Interviewer: The target is the molybdopterin synthase sulfur carrier subunit from Halobacteria: MYVRCHFFGPLREVVGEKTIEREADPGVTVDSLLTTIADDHPGLEELLFENEELRESMTITRNGKHVIYQDGPDTELEADDDIRVTPSIQGG

The starting design is an 83-residue minibinder: HHFRSARDIVDYLIRNGYLTEAQSRSGSEAFQALFNLLDAAERGDVKRFPAAVDFAEEELKRDGLTVLANKAIMASFQMFARQ

Predicted starting complex, target first:
Amino acid sequence: MYVRCHFFGPLREVVGEKTIEREADPGVTVDSLLTTIADDHPGLEELLFENEELRESMTITRNGKHVIYQDGPDTELEADDDIRVTPSIQGG
Amino acid sequence: HHFRSARDIVDYLIRNGYLTEAQSRSGSEAFQALFNLLDAAERGDVKRFPAAVDFAEEELKRDGLTVLANKAIMASFQMFARQ
């Protein structure tokens, strides 16, 4: 199956393209998808992850809904899903 | 930050120096694209929002307003995603 991942803000500058399409097996999660993409894009891992965990400061939507209201990083993906990722503006 | 409205995002952008009061009153196409983005985010407009993001990014960056574009898009996503 195929899923699309779209990066915004400083993430787009590191990735160098608007959209990355990935072939993935059933059961792929947000975390596993982003890990695979980060392996191919220098500098992306340290922006997305801290201590091998996806940063809570990332706003990640699956088809327009934030994954925090689903299963978070363990949210399972389906064919033709659109995943959108951008850093959140931190409170302070 | 909790962005509850387009006004909250504008206030954030002005307070942090990403947007000036004069720019916020501009009628330019880049600024119209910015307000369209914020409106789409505020309304939770699933159909309009992706195109509004792309258009605002293009128009603002064309005018040399890359920092503003990035911050506005991040804030709008944060507001949109909570709906």

Where do they meet?

Designer: The binder's helices 4 and 5 lie across target strands carrying Phe8, Arg84 and Thr86. Nearby on the target are Arg12, in a helix, and His66 and Ile89, in loops. Every structure and binding outcome here is computed rather than measured.

Interviewer: Each step is compared with the incumbent, the best design so far. Is the interaction likely to be reinforced by the binder mutations N70Q+A75D?

Designer: No, likely badly undermined. On helix 5, Asn70 rests against the target's Gly9 and Ala75 grazes its Ile89. The variant has no reliable placement. A longer side chain may crowd the glycine, or a charge may sit poorly beside isoleucine, but the mutations aren't separated. The start remains the incumbent.

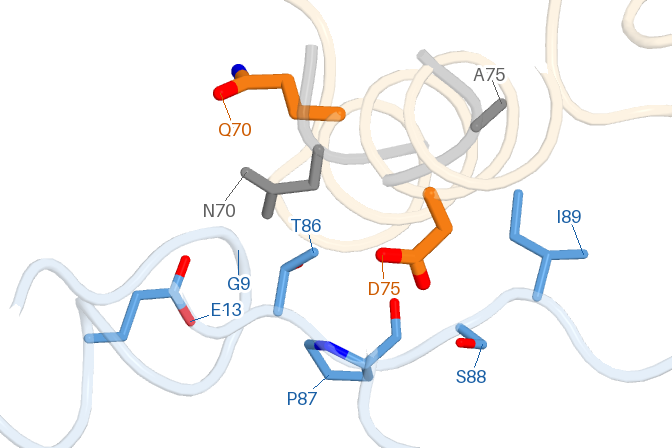
N70Q+A75D overlaid on the earlier pose, with old side chains gray, new ones orange, and target residues, including Gly9 and Ile89, blue. Each close-up shows one of several predicted models, with close polar atoms joined by dashes; some don't hold up in repeat predictions, and the text doesn't count them.

Interviewer: Does the P50D variant bind more tightly than the incumbent?

Designer: Yes, more tightly, by prediction. Pro50 on helix 4 simply leans on the target's Arg84, whereas aspartate forms a salt bridge with it, the likely source of the gain. The binder's Phe77 also trades contact with target Phe8 for Thr59 and Thr61. P50D is carried forward.

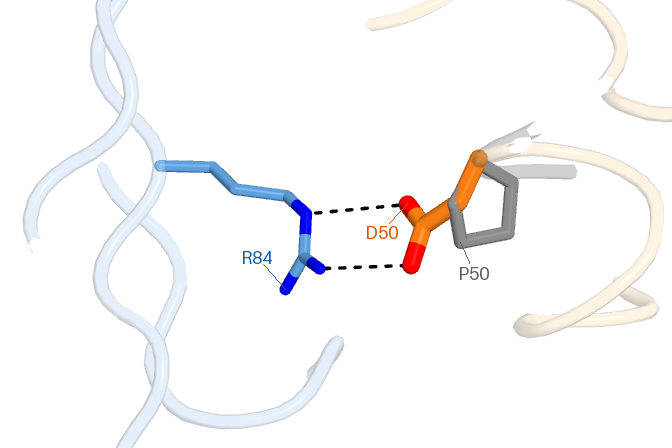
P50D beside target Arg84.

Interviewer: Does Q78A+F80Q belong on the panel as a better binder, or can it go?

Designer: Drop it; predicted binding declines. On helix 5, Gln78 touches target Ser88 and hydrogen-bonds to the backbone of target Ile89, while alanine keeps no lasting contact. Position 80 only brushes the target's Gly64 either way, so I suspect the lost hydrogen bond, though that isn't isolated.

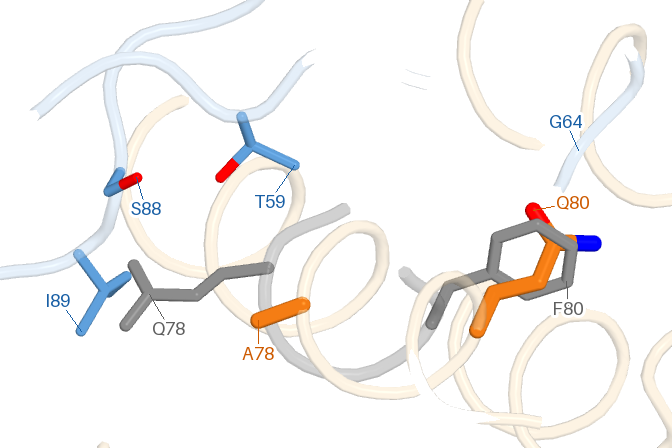
Q78A+F80Q with target Gly64, Ser88 and Ile89.

Interviewer: Can you tell me whether A81Y+Q83V improves or worsens binding?

Designer: It improves it in the model. Ala81 on helix 5 touches target His66, and tyrosine reaches target Thr61 and Gly64 instead. At the binder's tail, Val83 settles against His66, where Gln83 has no stable partner. Together they plausibly cover more surface, and both join the incumbent.

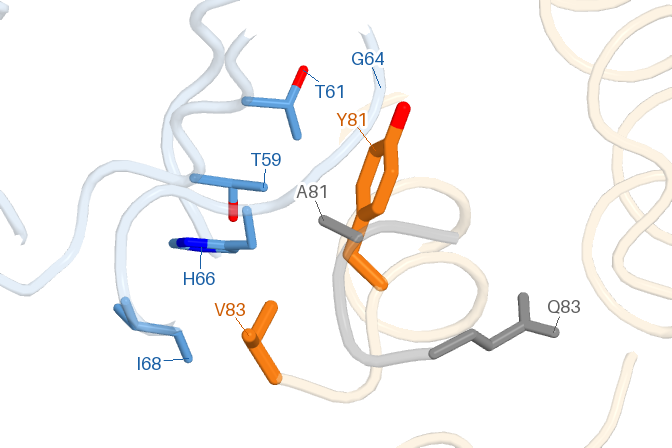
A81Y+Q83V with target Thr61, Gly64 and His66.

Interviewer: For F77L, what is the direction of any change in binding?

Designer: Sharply downward, as computed. Phe77 on helix 5 now nestles against the target's Phe8, Thr59 and Thr86, and with leucine no dependable complex emerges. Leucine is also hydrophobic, so its shape may be the trouble. Phe77 stays.

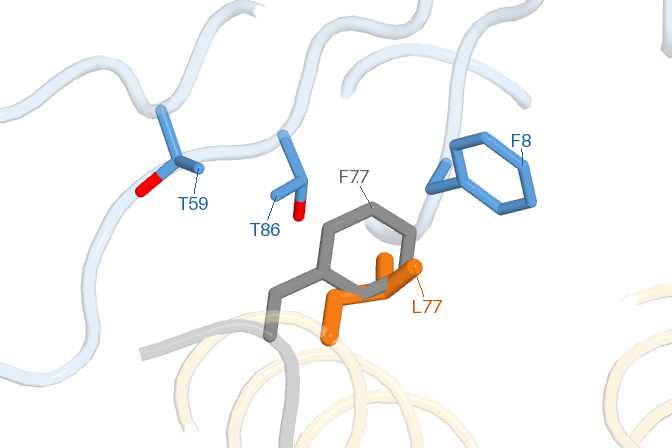
F77L with target Phe8, Thr59 and Thr86.

Interviewer: Is binding worse or better with V46I+F77L?

Designer: Predicted to be far worse. Val46 lies in a binder loop without steady contact with the target. Isoleucine there doesn't rescue Leu77, and the placement is again uncertain.

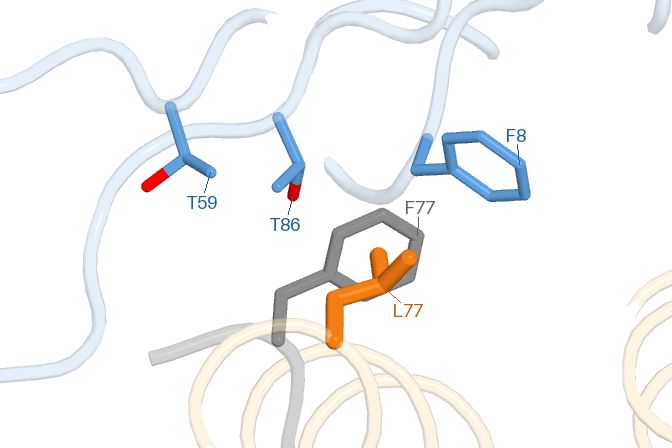
The F77L mutation of this pair, with target Phe8, Thr59 and Thr86.

Interviewer: Is F77L+Y81A likely to reinforce the interaction?

Designer: No, it likely undermines it severely. Besides replacing Phe77, it removes the ring lying against target Thr61 and Gly64, and no convincing pose remains. F77L does that alone, so this says little about Y81A.

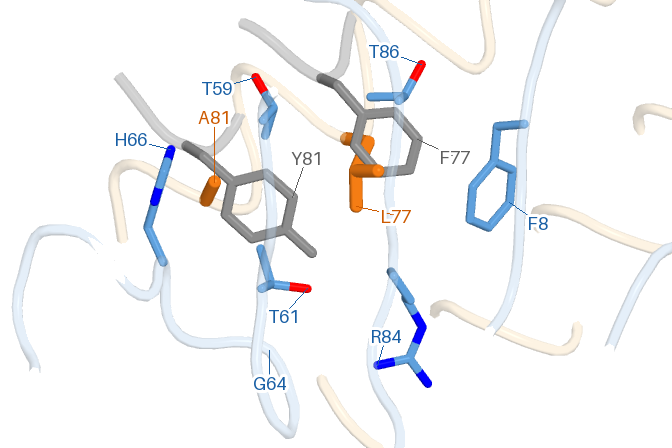
F77L+Y81A with target Phe8, Thr61, Gly64 and Thr86.

Interviewer: Does R15E+M74I bind more tightly than the incumbent?

Designer: No, it is expected to bind far less tightly. Met74 on helix 5 fits against the target's Pro10, Pro87 and Ile89, while Arg15 on helix 1 has no regular target partner. The variant can't be placed confidently. Branched isoleucine may fit that nonpolar patch less well than flexible methionine, but the charge reversal could also matter.

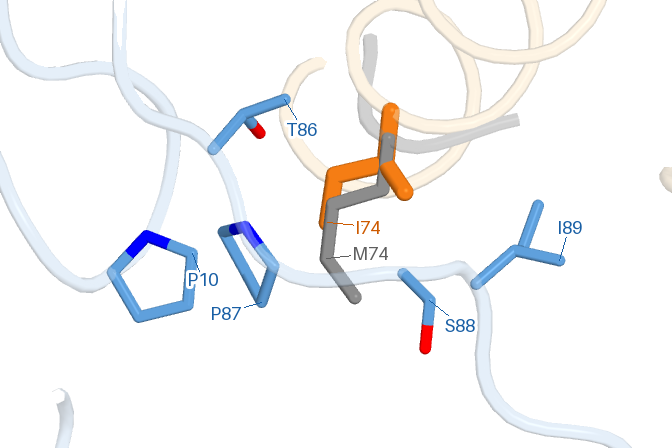
M74I with target Pro10, Pro87 and Ile89.

Interviewer: Would leaving K61N off the panel mean missing a better binder?

Designer: No, predicted binding declines steeply. Lys61 on helix 4 forms a salt bridge with target Glu13, and asparagine holds no contact. That loss may contribute, though the contacts alone don't establish why the fall is so large.

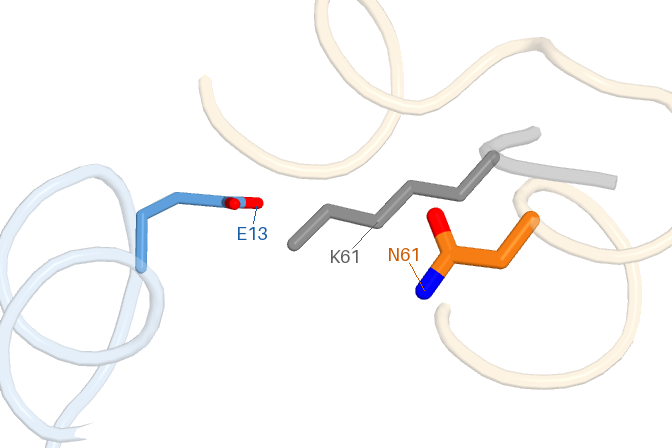
K61N beside target Glu13.

Interviewer: Does E57Q+V83S improve or worsen binding?

Designer: It worsens it, by prediction. Glu57 on helix 4 has a salt bridge with target Arg12. Glutamine still touches Arg12 and hydrogen-bonds to the backbone of target Gly9, but lacks the charge. Position 83 shifts from target His66 to Tyr69, and the binder's Asn70 and Gln78 lose contacts. A new bridge from binder Glu58 to target Lys18 apparently doesn't compensate. Either mutation could be responsible, and neither is kept.

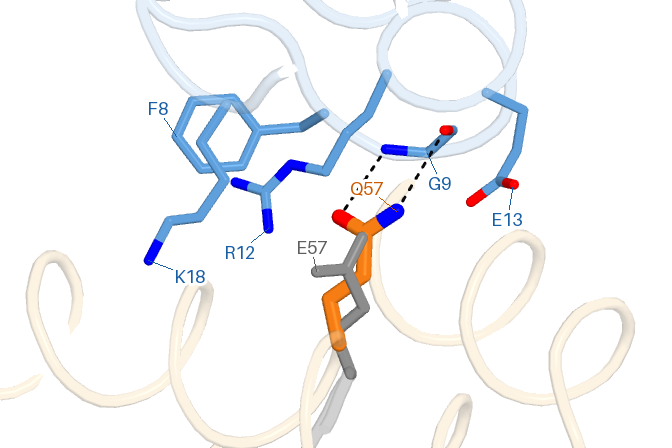
E57Q with target Gly9, Arg12 and Lys18.

Interviewer: Which way, if any, does binding move with D50P?

Designer: Far downward in the model. The restored proline only skims target Arg84, so the salt bridge is gone. Binder Asp54 also loses its bridge to target Arg12, and binder Asn70 and Met74 leave target Pro10. Asp50 seems to help seat both helices, and it stays.

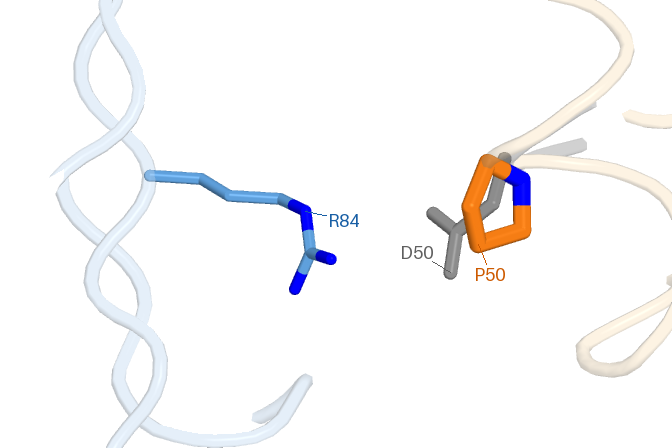
D50P beside target Arg84.

Interviewer: Is binding worse or better with E57D?

Designer: Better, as predicted. The shorter aspartate keeps both the contact and the salt bridge with target Arg12, and binder Glu58 gains a bridge to target Lys18. Asp57 sits near the like charge of target Glu13, apparently a tolerable cost. Keeping the charge at shorter reach may suit this basic patch. E57D enters the incumbent.

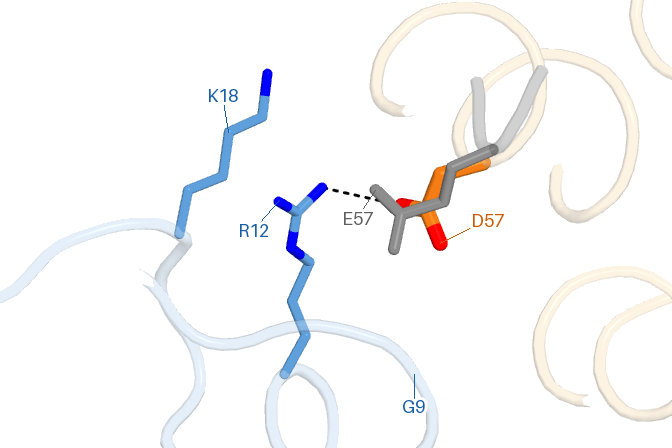
E57D with target Gly9, Arg12 and Lys18.

Interviewer: Is the interaction likely to be reinforced by K61T+F77N?

Designer: Yes, likely reinforced, and both are carried forward. Thr61 gives up the bridge to target Glu13, and Asn77 keeps target Thr86 but loses Phe8. Meanwhile the acids of helix 4 change partners. Asp54 moves from target Arg12 to Arg84, Asp50 adds close contact with Arg84, and Asp57 takes over target Lys18 from Glu58.

Interviewer: How does that square with K61N and F77L?

Designer: It suggests that neither the lysine's bridge nor the ring is indispensable. Small, polar asparagine might allow a seating that leucine doesn't. But the mutations come together, in a design that now has Asp57, and the contacts don't fully explain the difference.

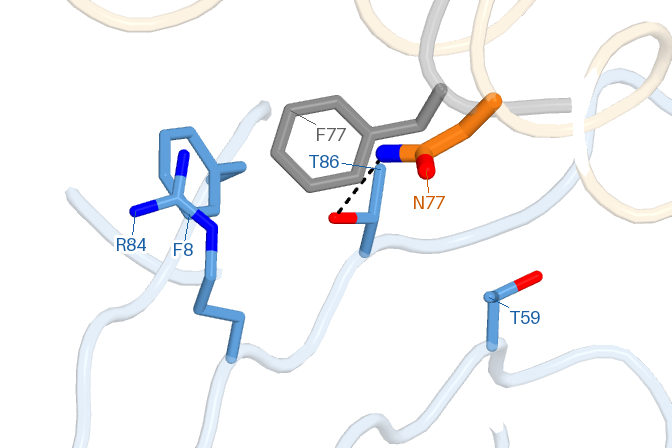
F77N with target Phe8, Thr59, Arg84 and Thr86.

Interviewer: Does D50P+Y81A bind more tightly than the incumbent?

Designer: No, far less tightly in the prediction, with no trustworthy pose. It removes the acid paired with target Arg84 and the ring now spanning target Thr59, Thr61 and His66. D50P is damaging alone in an earlier step, so the alanine's share is unclear.

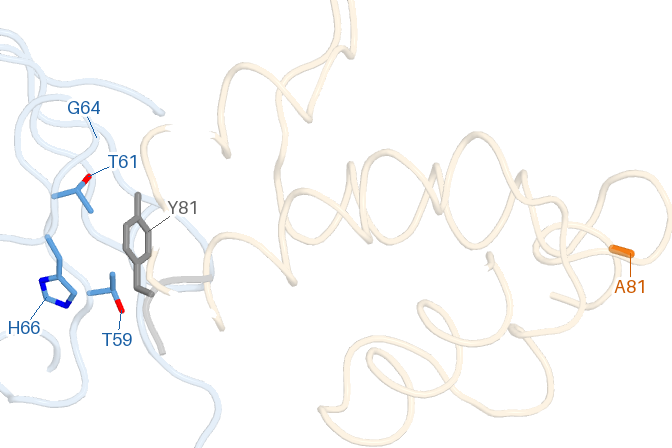
Y81A overlaid on the earlier pose, with target Thr59, Thr61 and His66.

Interviewer: Should Q78K stay on the panel or be dropped?

Designer: Drop it; computed binding declines greatly. Gln78 hydrogen-bonds to the backbone of target Ile89, and the lysine variant has no settled placement. Lysine is longer, charged and unable to accept a hydrogen bond, so it probably can't stand in for the amide.

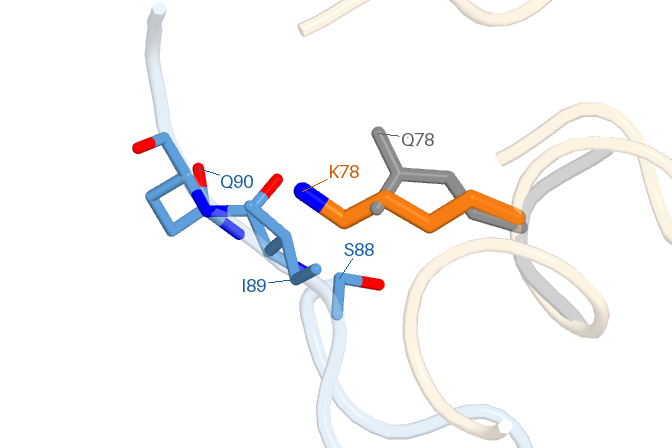
Q78K overlaid on the earlier pose, with target Ser88, Ile89 and Gln90.

Interviewer: Can you tell me whether Y81H improves or worsens binding?

Designer: Neither; it looks neutral in the model. Histidine meets the target's Thr59, Thr61 and His66 just as tyrosine does, suggesting that either flat ring serves. The incumbent keeps Tyr81.

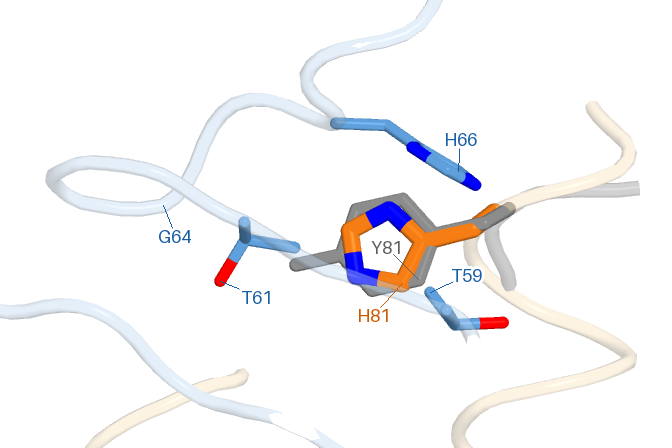
Y81H with target Thr59, Thr61, Gly64 and His66.

Interviewer: Which design is best overall?

Designer: The one with P50D+E57D+K61T+F77N+A81Y+Q83V, predicted to bind far better than the start: HHFRSARDIVDYLIRNGYLTEAQSRSGSEAFQALFNLLDAAERGDVKRFDAAVDFADEELTRDGLTVLANKAIMASNQMFYRV

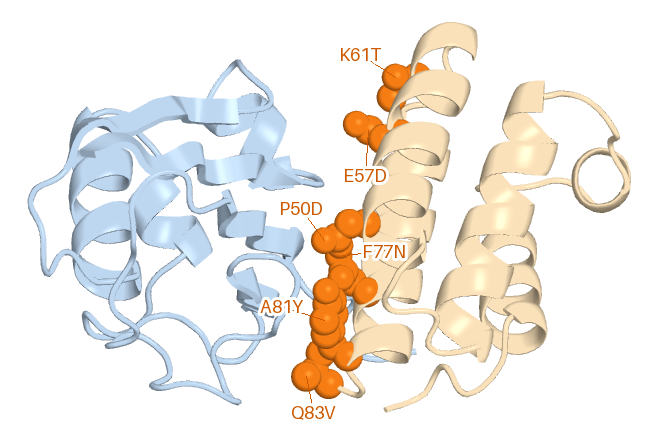
The final complex, with the target pale blue, the binder pale orange and side chains that differ from the start as orange spheres.

Interviewer: So what does this target want from a binder?

Designer: The predictions favor acids along helix 4, with Asp50 and Asp54 facing target Arg84, and Asp57 facing target Arg12 and Lys18. Single mutations support aspartate at 50 and 57.

The favored design also covers the target's nonpolar spots. Binder Val53 and Ile73 meet target Phe8, while binder Phe3, Tyr12 and Met74 gather around target Ile89, though none is varied alone. Along helix 5, the predictions favor Asn70 by target Gly9, Gln78 for its backbone hydrogen bond, and a ring at 81, either tyrosine or histidine. Asn77 against target Thr86 is favored in company with Thr61.

They argue against proline at 50, asparagine at 61, leucine at 77 and lysine at 78, each predicted to be very costly alone. N70Q+A75D, Q78A+F80Q, R15E+M74I and E57Q+V83S are disfavored too, but only as pairs.